User: The target is a glyoxalase/fosfomycin resistance/dioxygenase domain-containing protein from a Kiritimatiellaceae bacterium.

Target sequence: MKTMKKLSPMIPSTNMGMTKDFLVQSLGFSVVMDTPDYIITTIEGNDLHVVPSLSESPNEVSIYLEVYDVEEAWALYQRSHQKSDKVKPPFLQPYGMREFHVIIPYTNCLIFVGQKK

Starting nanobody, numbered sequentially: QVQLQESGGGLVQPGGSLRLSCAASGLRFWVYAFGWFRQAPGKEREFVAMISNIGALTDYADSVKGRFTISRDNGKNTVYLQMDSLKPEDTAVYYCAADFPGGYGRYKPEDYDSWGQGTQVTVSS

Modelled complex:
């Protein structure tokens, strides 16, 4: 008997449109729903929701995006790269993941993009 | 960019203890890895300890392992180095350093973009 269908993070943004554009252009998400009060993006059946921030200082949150090929994900990011933040190419961690880290613009969300190695 | 200020250095006898603090100010303290380095007169800056952003993964130089403990308090934007069983060989200026992205394995000074001014630790009788 299954009791759970899906888990989808909801992240607050101070600029919904710009956050959406980053997810699409830099990380390869697609838009499922786009309204002033709620955005749903998806990549290969994994949803990320964007909601208006109730605060100028959104809460800290981290999201791990496990990918099949971190070098391909990195190449996509580099083609659309915004130079406002320091970002380093994928690096190996002791927990067995090769990953890179990016702040999602207009949020306080650190996204880890990684591949098991 | 994070800004760093060390404190807690001083003069201590062999076998004694000190706790160094590194106060960080700036955007998003929680995403940075931190390291402690030290420099004795006439020597190059050497790795002491590091702590990652996520999971608080730590590593230590062999010379301090078991005696020193690095920790962080994200609520106070502060990194600590607890130094126990101090030896004269630990005498140095201790520097706090920070790097984004906050991953594990940052052992070289070149891995860190931000540095404090240093605090002197002197171990002598």
């Amino acid at each position: 008997m299954k009791t759970m269908k899906k888990l989808s993070p909801m992240i607050p943004s101070t600029n919904m449109g710009m956050t959406k554009d980053f997810l699409v252009q830099s990380l390869g998400f697609s838009v499922v729903m786009d309204t002033p009060d709620y955005i749903i993006t998806t990549i290969e059946g994994n949803d990320l929701h964007v909601v208006p921030s109730l605060s100028e200082s959104p809460n800290e949150v981290s999201i791990y995006l496990e990918v099949y090929d971190v070098e391909e994900a990195w190449a996509l990011y580099q083609r659309s790269h915004q130079k406002s933040d320091k970002v380093k190419p994928p690096f190996l961690q002791p927990y067995g993941m090769r990953e890179f880290h990016v702040i999602i613009p207009y949020t306080n969300c650190l996204i880890f993009v990684g591949q098991k190695k | 960019q994070v800004q760093l200020q060390e404190s807690g250095g001083g003069l201590v006898q062999p076998g004694g203890s000190l706790r160094l603090s590194c106060a960080a100010s700036g955007l998003r303290f929680w995403v940075y890895a931190f390291g402690w380095f030290r420099q004795a007169p006439g020597k190059e800056r050497e790795f002491v300890a590091m702590i990652s952003n996520i999971g608080a993964l730590t590593d230590y130089a062999d010379s301090v392992k078991g005696r020193f403990t690095i920790s962080r308090d994200n609520g106070k934007n502060t990194v600590y180095l607890q130094m126990d069983s101090l030896k004269p060989e630990d005498t140095a200026v201790y520097y706090c350093a920070a790097d984004f992205p906050g991953g594990y394995g940052r052992y070289k000074p070149e891995d860190y973009d931000s540095w404090g001014q240093g605090t002197q630790v002197t171990v002598s009788s």

Reply: Every structure and binding outcome here is computed, and none is measured.

User: Is R28T likely to hurt the interaction?

Reply: Yes, it likely does. In CDR1, R28 rests against target I103 and hydrogen-bonds to N108 and the T107 backbone. The mutant has no reliable pose, but threonine is probably too short to reach these partners.

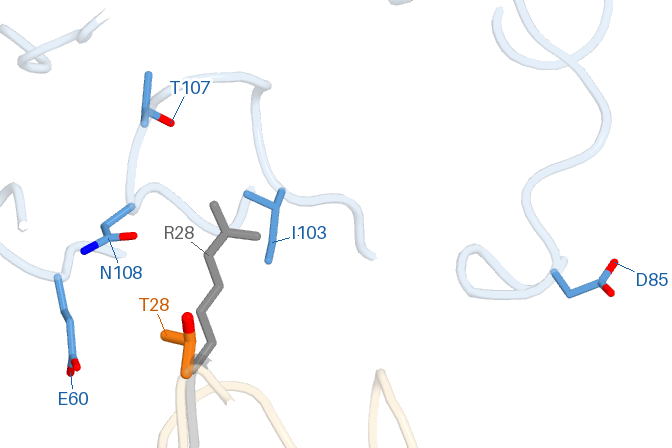
R28T near target I103, T107 and N108, with the old side chain gray, the new one orange and target residues blue. Only one of the repeated predictions is pictured each time, with dashes for its possible hydrogen bonds; the text follows the consensus of the predictions, so the two can differ.

User: Explain what R28F+L57F+D99S does to binding.

Reply: It is predicted to impair binding. Phenylalanine cannot make R28's side-chain hydrogen bonds, and serine cannot keep CDR3 D99's salt bridge to target K88. In CDR2, L57 normally lies against target P94 and Y95. The mutant's placement is uncertain, and blame cannot be divided.

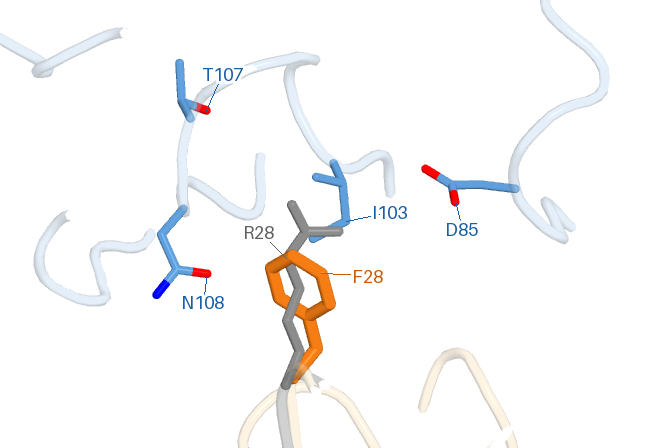
R28F laid onto the earlier pose, near target I103, T107 and N108.

User: Does W30S+P101A+G103K hold the target more firmly than the parent sequence?

Reply: No, less firmly in the prediction. Binder W30 covers target E60, N108 and L110 and hydrogen-bonds to E60. Binder P101 meets target H101, while binder G103 only grazes the target. No dependable pose emerges, though shrinking W30 and P101 may sacrifice packing.

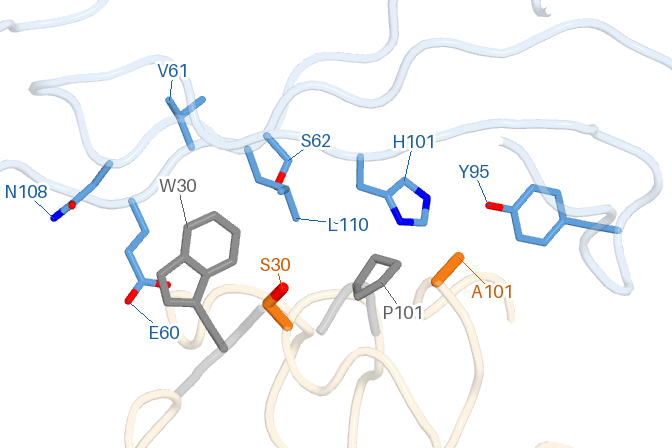
W30S and P101A near target E60, H101, N108 and L110.

User: How would W30Q change the interaction?

Reply: It would likely weaken it. Glutamine can donate hydrogen bonds but lacks tryptophan's broad ring, which probably matters against target L110. Its own contacts cannot be assigned confidently.

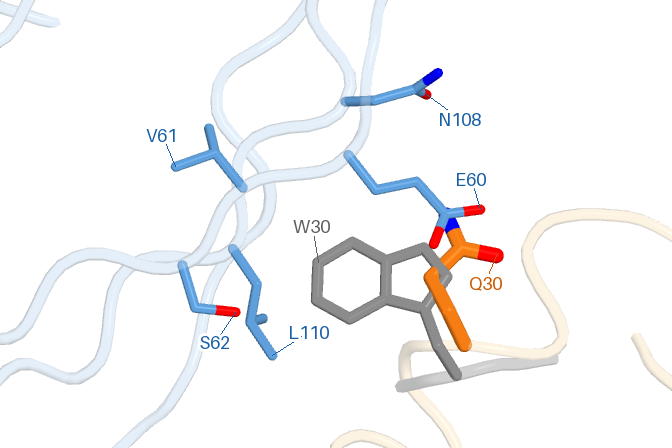
W30Q near target E60, N108 and L110.

User: Is I54M+D99E+P101Q likely to hurt?

Reply: Yes, it probably hurts. The mutant alters binder I54, which touches target F112, lengthens the acid paired with target K88, and puts a polar side chain in place of the proline against target H101. Without a trustworthy pose, the cause stays open.

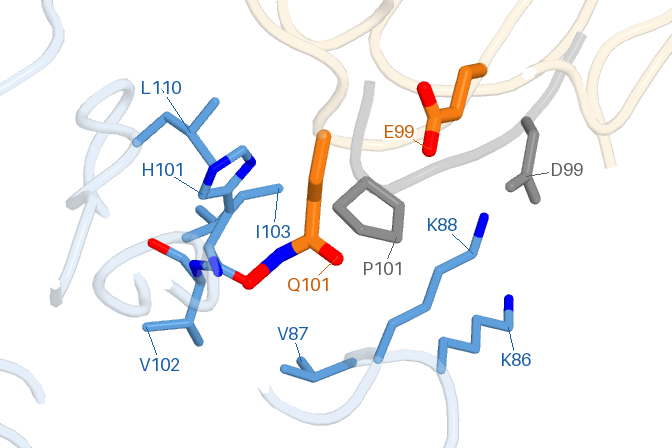
P101Q and D99E near target K88 and H101.

User: What does G55I do to binding?

Reply: It enhances predicted binding. In CDR2, G55 has no steady contact, whereas isoleucine packs against target Y95. Covering that aromatic ring apparently outweighs losing binder W30's hydrogen bond to target E60. G55I joins the parent sequence.

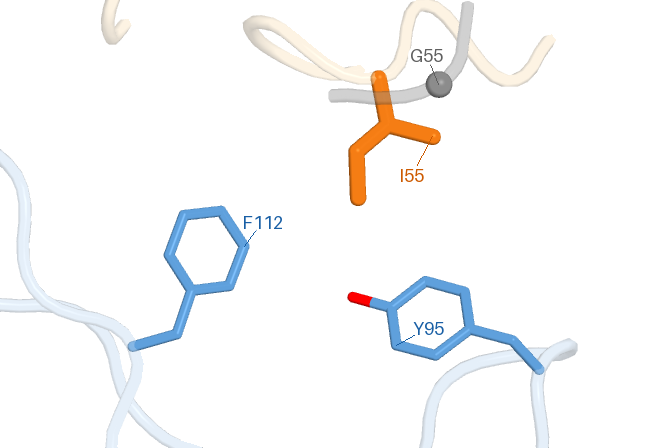
G55I near target Y95 and F112.

User: Is the target held more firmly with F100L+G103L+D113H?

Reply: No, much less firmly, by prediction. These CDR3 replacements remove F100's ring from target I103 and L110, add bulk where glycine skims target F91, Q93 and H101, and give up D113's salt bridge to target K86. Any could contribute, and the model finds no convincing pose.

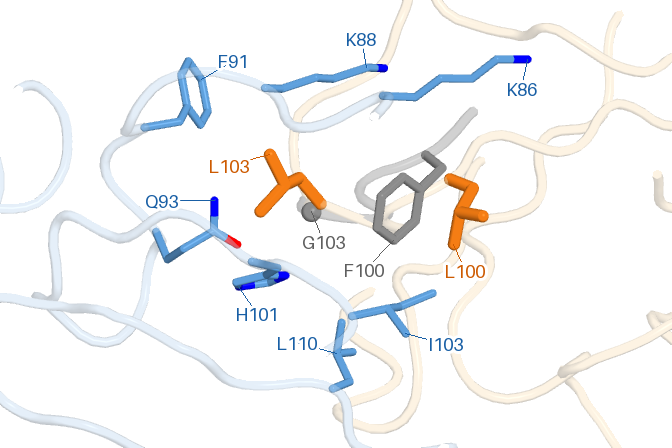
F100L and G103L near target F91, Q93, H101, I103 and L110.

User: How would A33S change the interaction?

Reply: It is expected to weaken it. Neither alanine nor serine at this CDR1 position touches the target steadily, so the contacts offer no explanation.

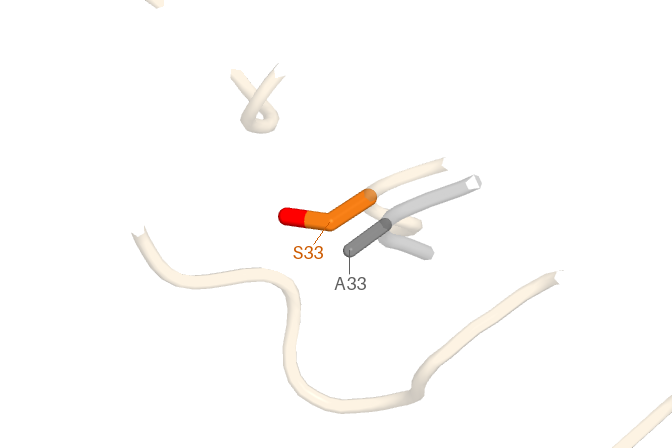
A33S, with no target residue close enough to draw.

User: Is R28Y+W30R+G102Q likely to hurt?

Reply: Yes, the predicted loss is large. Binder R28 and W30 both hydrogen-bond to target N108 in the parent sequence, while G102 just brushes target H101. The mutant cannot be placed reliably, but disturbing both CDR1 contacts together is a plausible cause.

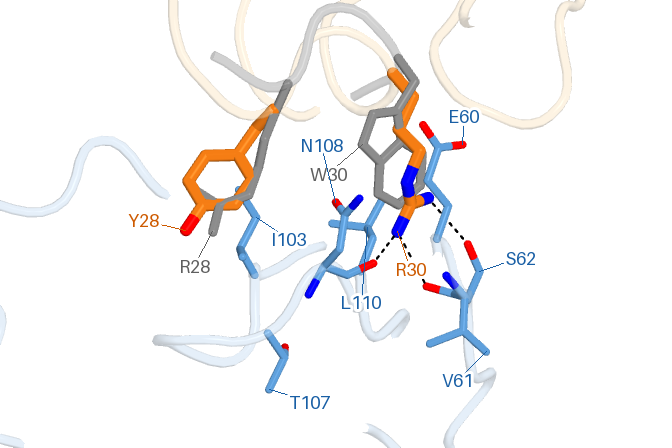
R28Y and W30R near target E60, I103, T107, N108 and L110.

User: Explain what I54P does to binding.

Reply: It impairs binding in the model. Isoleucine spans target L110 and F112, while proline keeps only F112. Reduced hydrophobic coverage in this setting may be the cost.

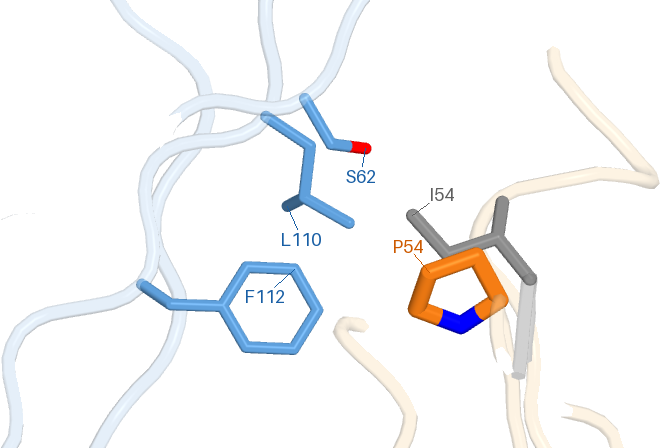
I54P near target L110 and F112.

User: Does W30K+Y104N+D111Q bind more firmly than the parent sequence?

Reply: No, it is predicted to bind far less firmly. Beyond losing the W30 ring, it removes binder Y104's ring from target P94. Y104 and D111 also make backbone hydrogen bonds, to target Q93 and K88 respectively. No pose is credible enough to show what survives.

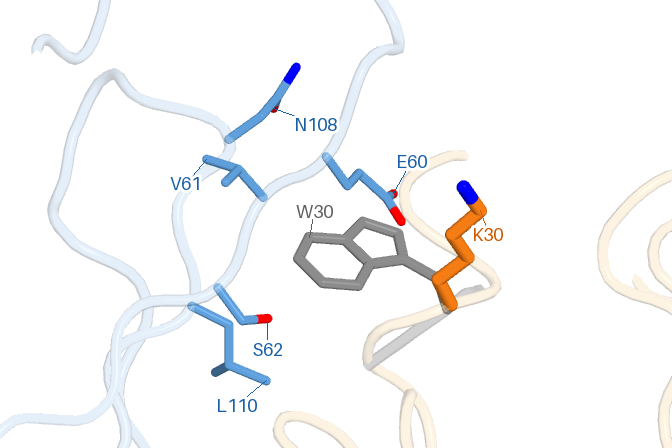
W30K near target E60, N108 and L110.

User: How would N53V change the interaction?

Reply: It would probably weaken it. At this CDR2 position, both residues only skim target H101, L110 and F112. The polar amide may be useful, but the contacts do not show why.

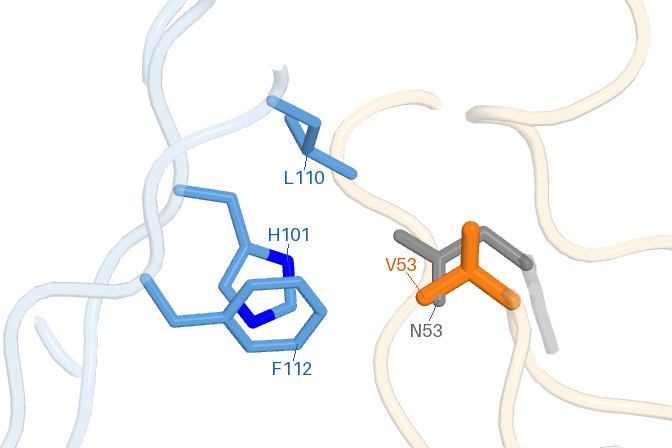
N53V near target H101, L110 and F112.

User: Is A33S+I54P+P101L likely to hurt?

Reply: No, it should help. Binder P101 lies against target K88, F91 and H101, whereas leucine meets V87, H101 and I103. Binder S33 still has no steady contact, and P54 now keeps both target L110 and F112. Binder V31 gains packing on target I103, and the backbone hydrogen bond to target K88 passes from binder D111 to F100.

A33S and I54P each fare worse alone, so leucine's hydrophobic fit is the likeliest explanation, although P101L is never tested separately. All three enter the parent sequence.

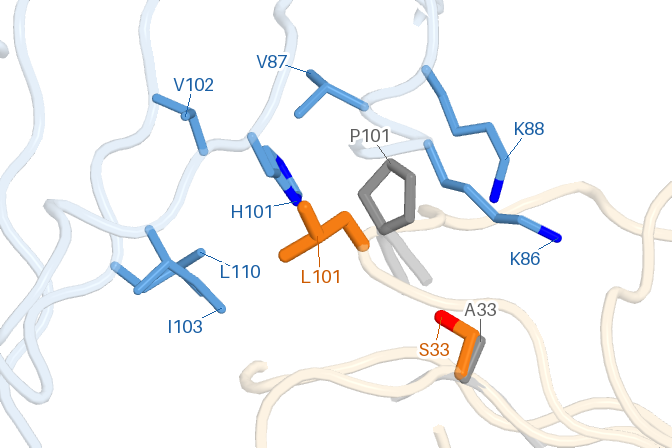
P101L and A33S, with target V87, K88, H101 and I103.

User: What does W30Y+I55Y+Y104S do to binding?

Reply: It is computed to impair binding. Binder Y30 keeps target E60 and N108, hydrogen-bonding to the latter's backbone, but loses L110. Binder Y55 trades target Y95 for F112. S104 retains the backbone bond to target Q93 and packing on P94, so suspicion falls on the other two replacements without separating them.

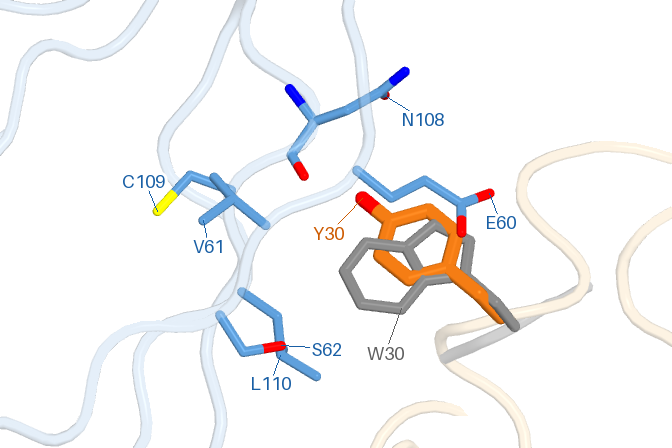
W30Y near target E60, N108 and L110.

User: Does R28K+P54A+Y104M hold the target more firmly?

Reply: Yes, more firmly in the prediction. Lysine, long and positive like arginine, preserves the contacts with target I103, T107 and N108. Binder A54 keeps target F112 but releases L110, and M104 retains Q93 and P94. Binder N53 gains a hydrogen bond to target H101, while L57 leaves P94. That new bond may help, but no single replacement can be credited. All three are carried forward.

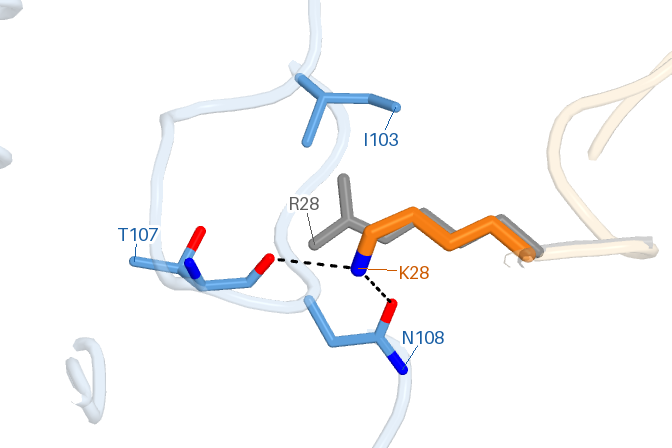
R28K near target I103, T107 and N108.

User: How would L101E change the interaction?

Reply: It would likely weaken it. Glutamate keeps target H101 and I103, reaches V102 and L110, and hydrogen-bonds to the I103 backbone. However, it leaves V87, and binder F100 loses target I103. Burying a charge among largely hydrophobic residues probably costs more than the added contacts return.

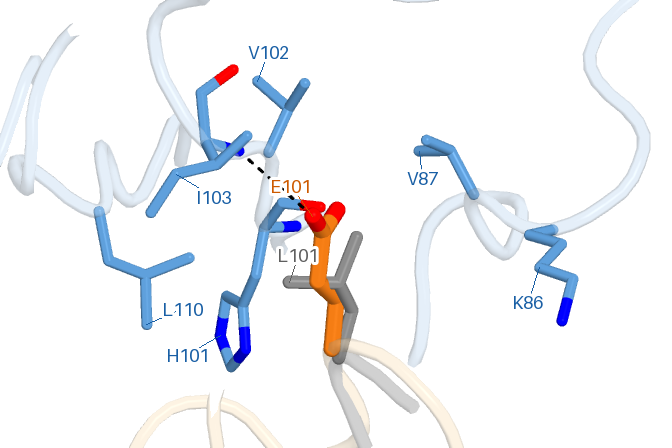
L101E near target V87, H101, I103 and L110.

User: Is F100W likely to hurt?

Reply: No, the interaction probably stays about the same. Both rings pack against target K86 and I103, and the backbone bond to K88 persists. The larger ring adds no evident benefit, so the parent sequence keeps F100.

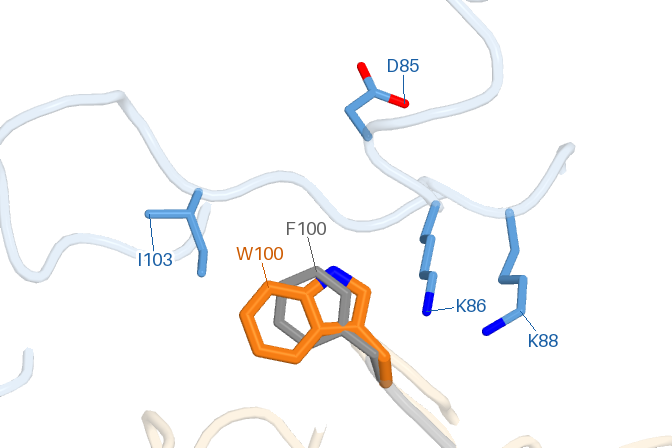
F100W near target K86, K88 and I103.

User: Which design is best overall, and what does this target want?

Reply: The best carries R28K+A33S+I54A+G55I+P101L+Y104M. It is predicted to bind far better than the start, with moderate confidence in its interface.

Final sequence: QVQLQESGGGLVQPGGSLRLSCAASGLKFWVYSFGWFRQAPGKEREFVAMISNAIALTDYADSVKGRFTISRDNGKNTVYLQMDSLKPEDTAVYYCAADFLGGMGRYKPEDYDSWGQGTQVTVSS

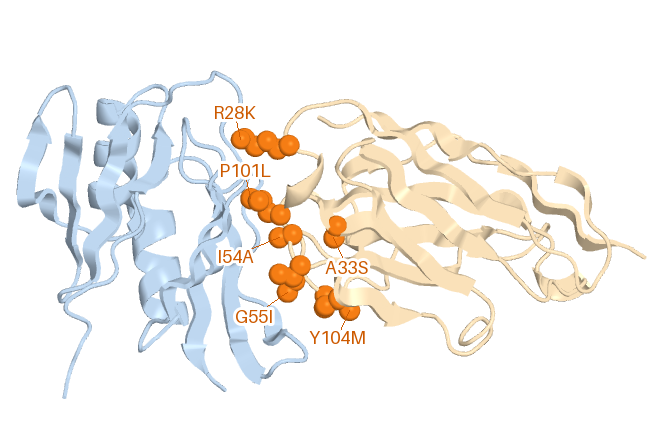
The final complex, with the target pale blue, the binder pale orange and side chains that differ from the start as orange spheres.

In CDR1, the predictions favor a long, positive hydrogen-bond donor at binder position 28 for target T107 and N108, and tryptophan at 30 over E60, N108 and L110. In CDR2, they favor asparagine at 53 beside target H101 and isoleucine at 55 against Y95 and F112. Alanine can suffice at 54.

In CDR3, they favor an aromatic ring at binder position 100 and leucine at 101, both against target I103. Aspartates at 99 and 113 pair with target K88 in the final model, though neither is tested alone. Position 104 keeps its backbone bond to target Q93 with several different side chains.

The predictions argue against shortening binder residue 28 to threonine, replacing W30, putting valine at 53 or burying an acid at 101, even when that acid adds contacts.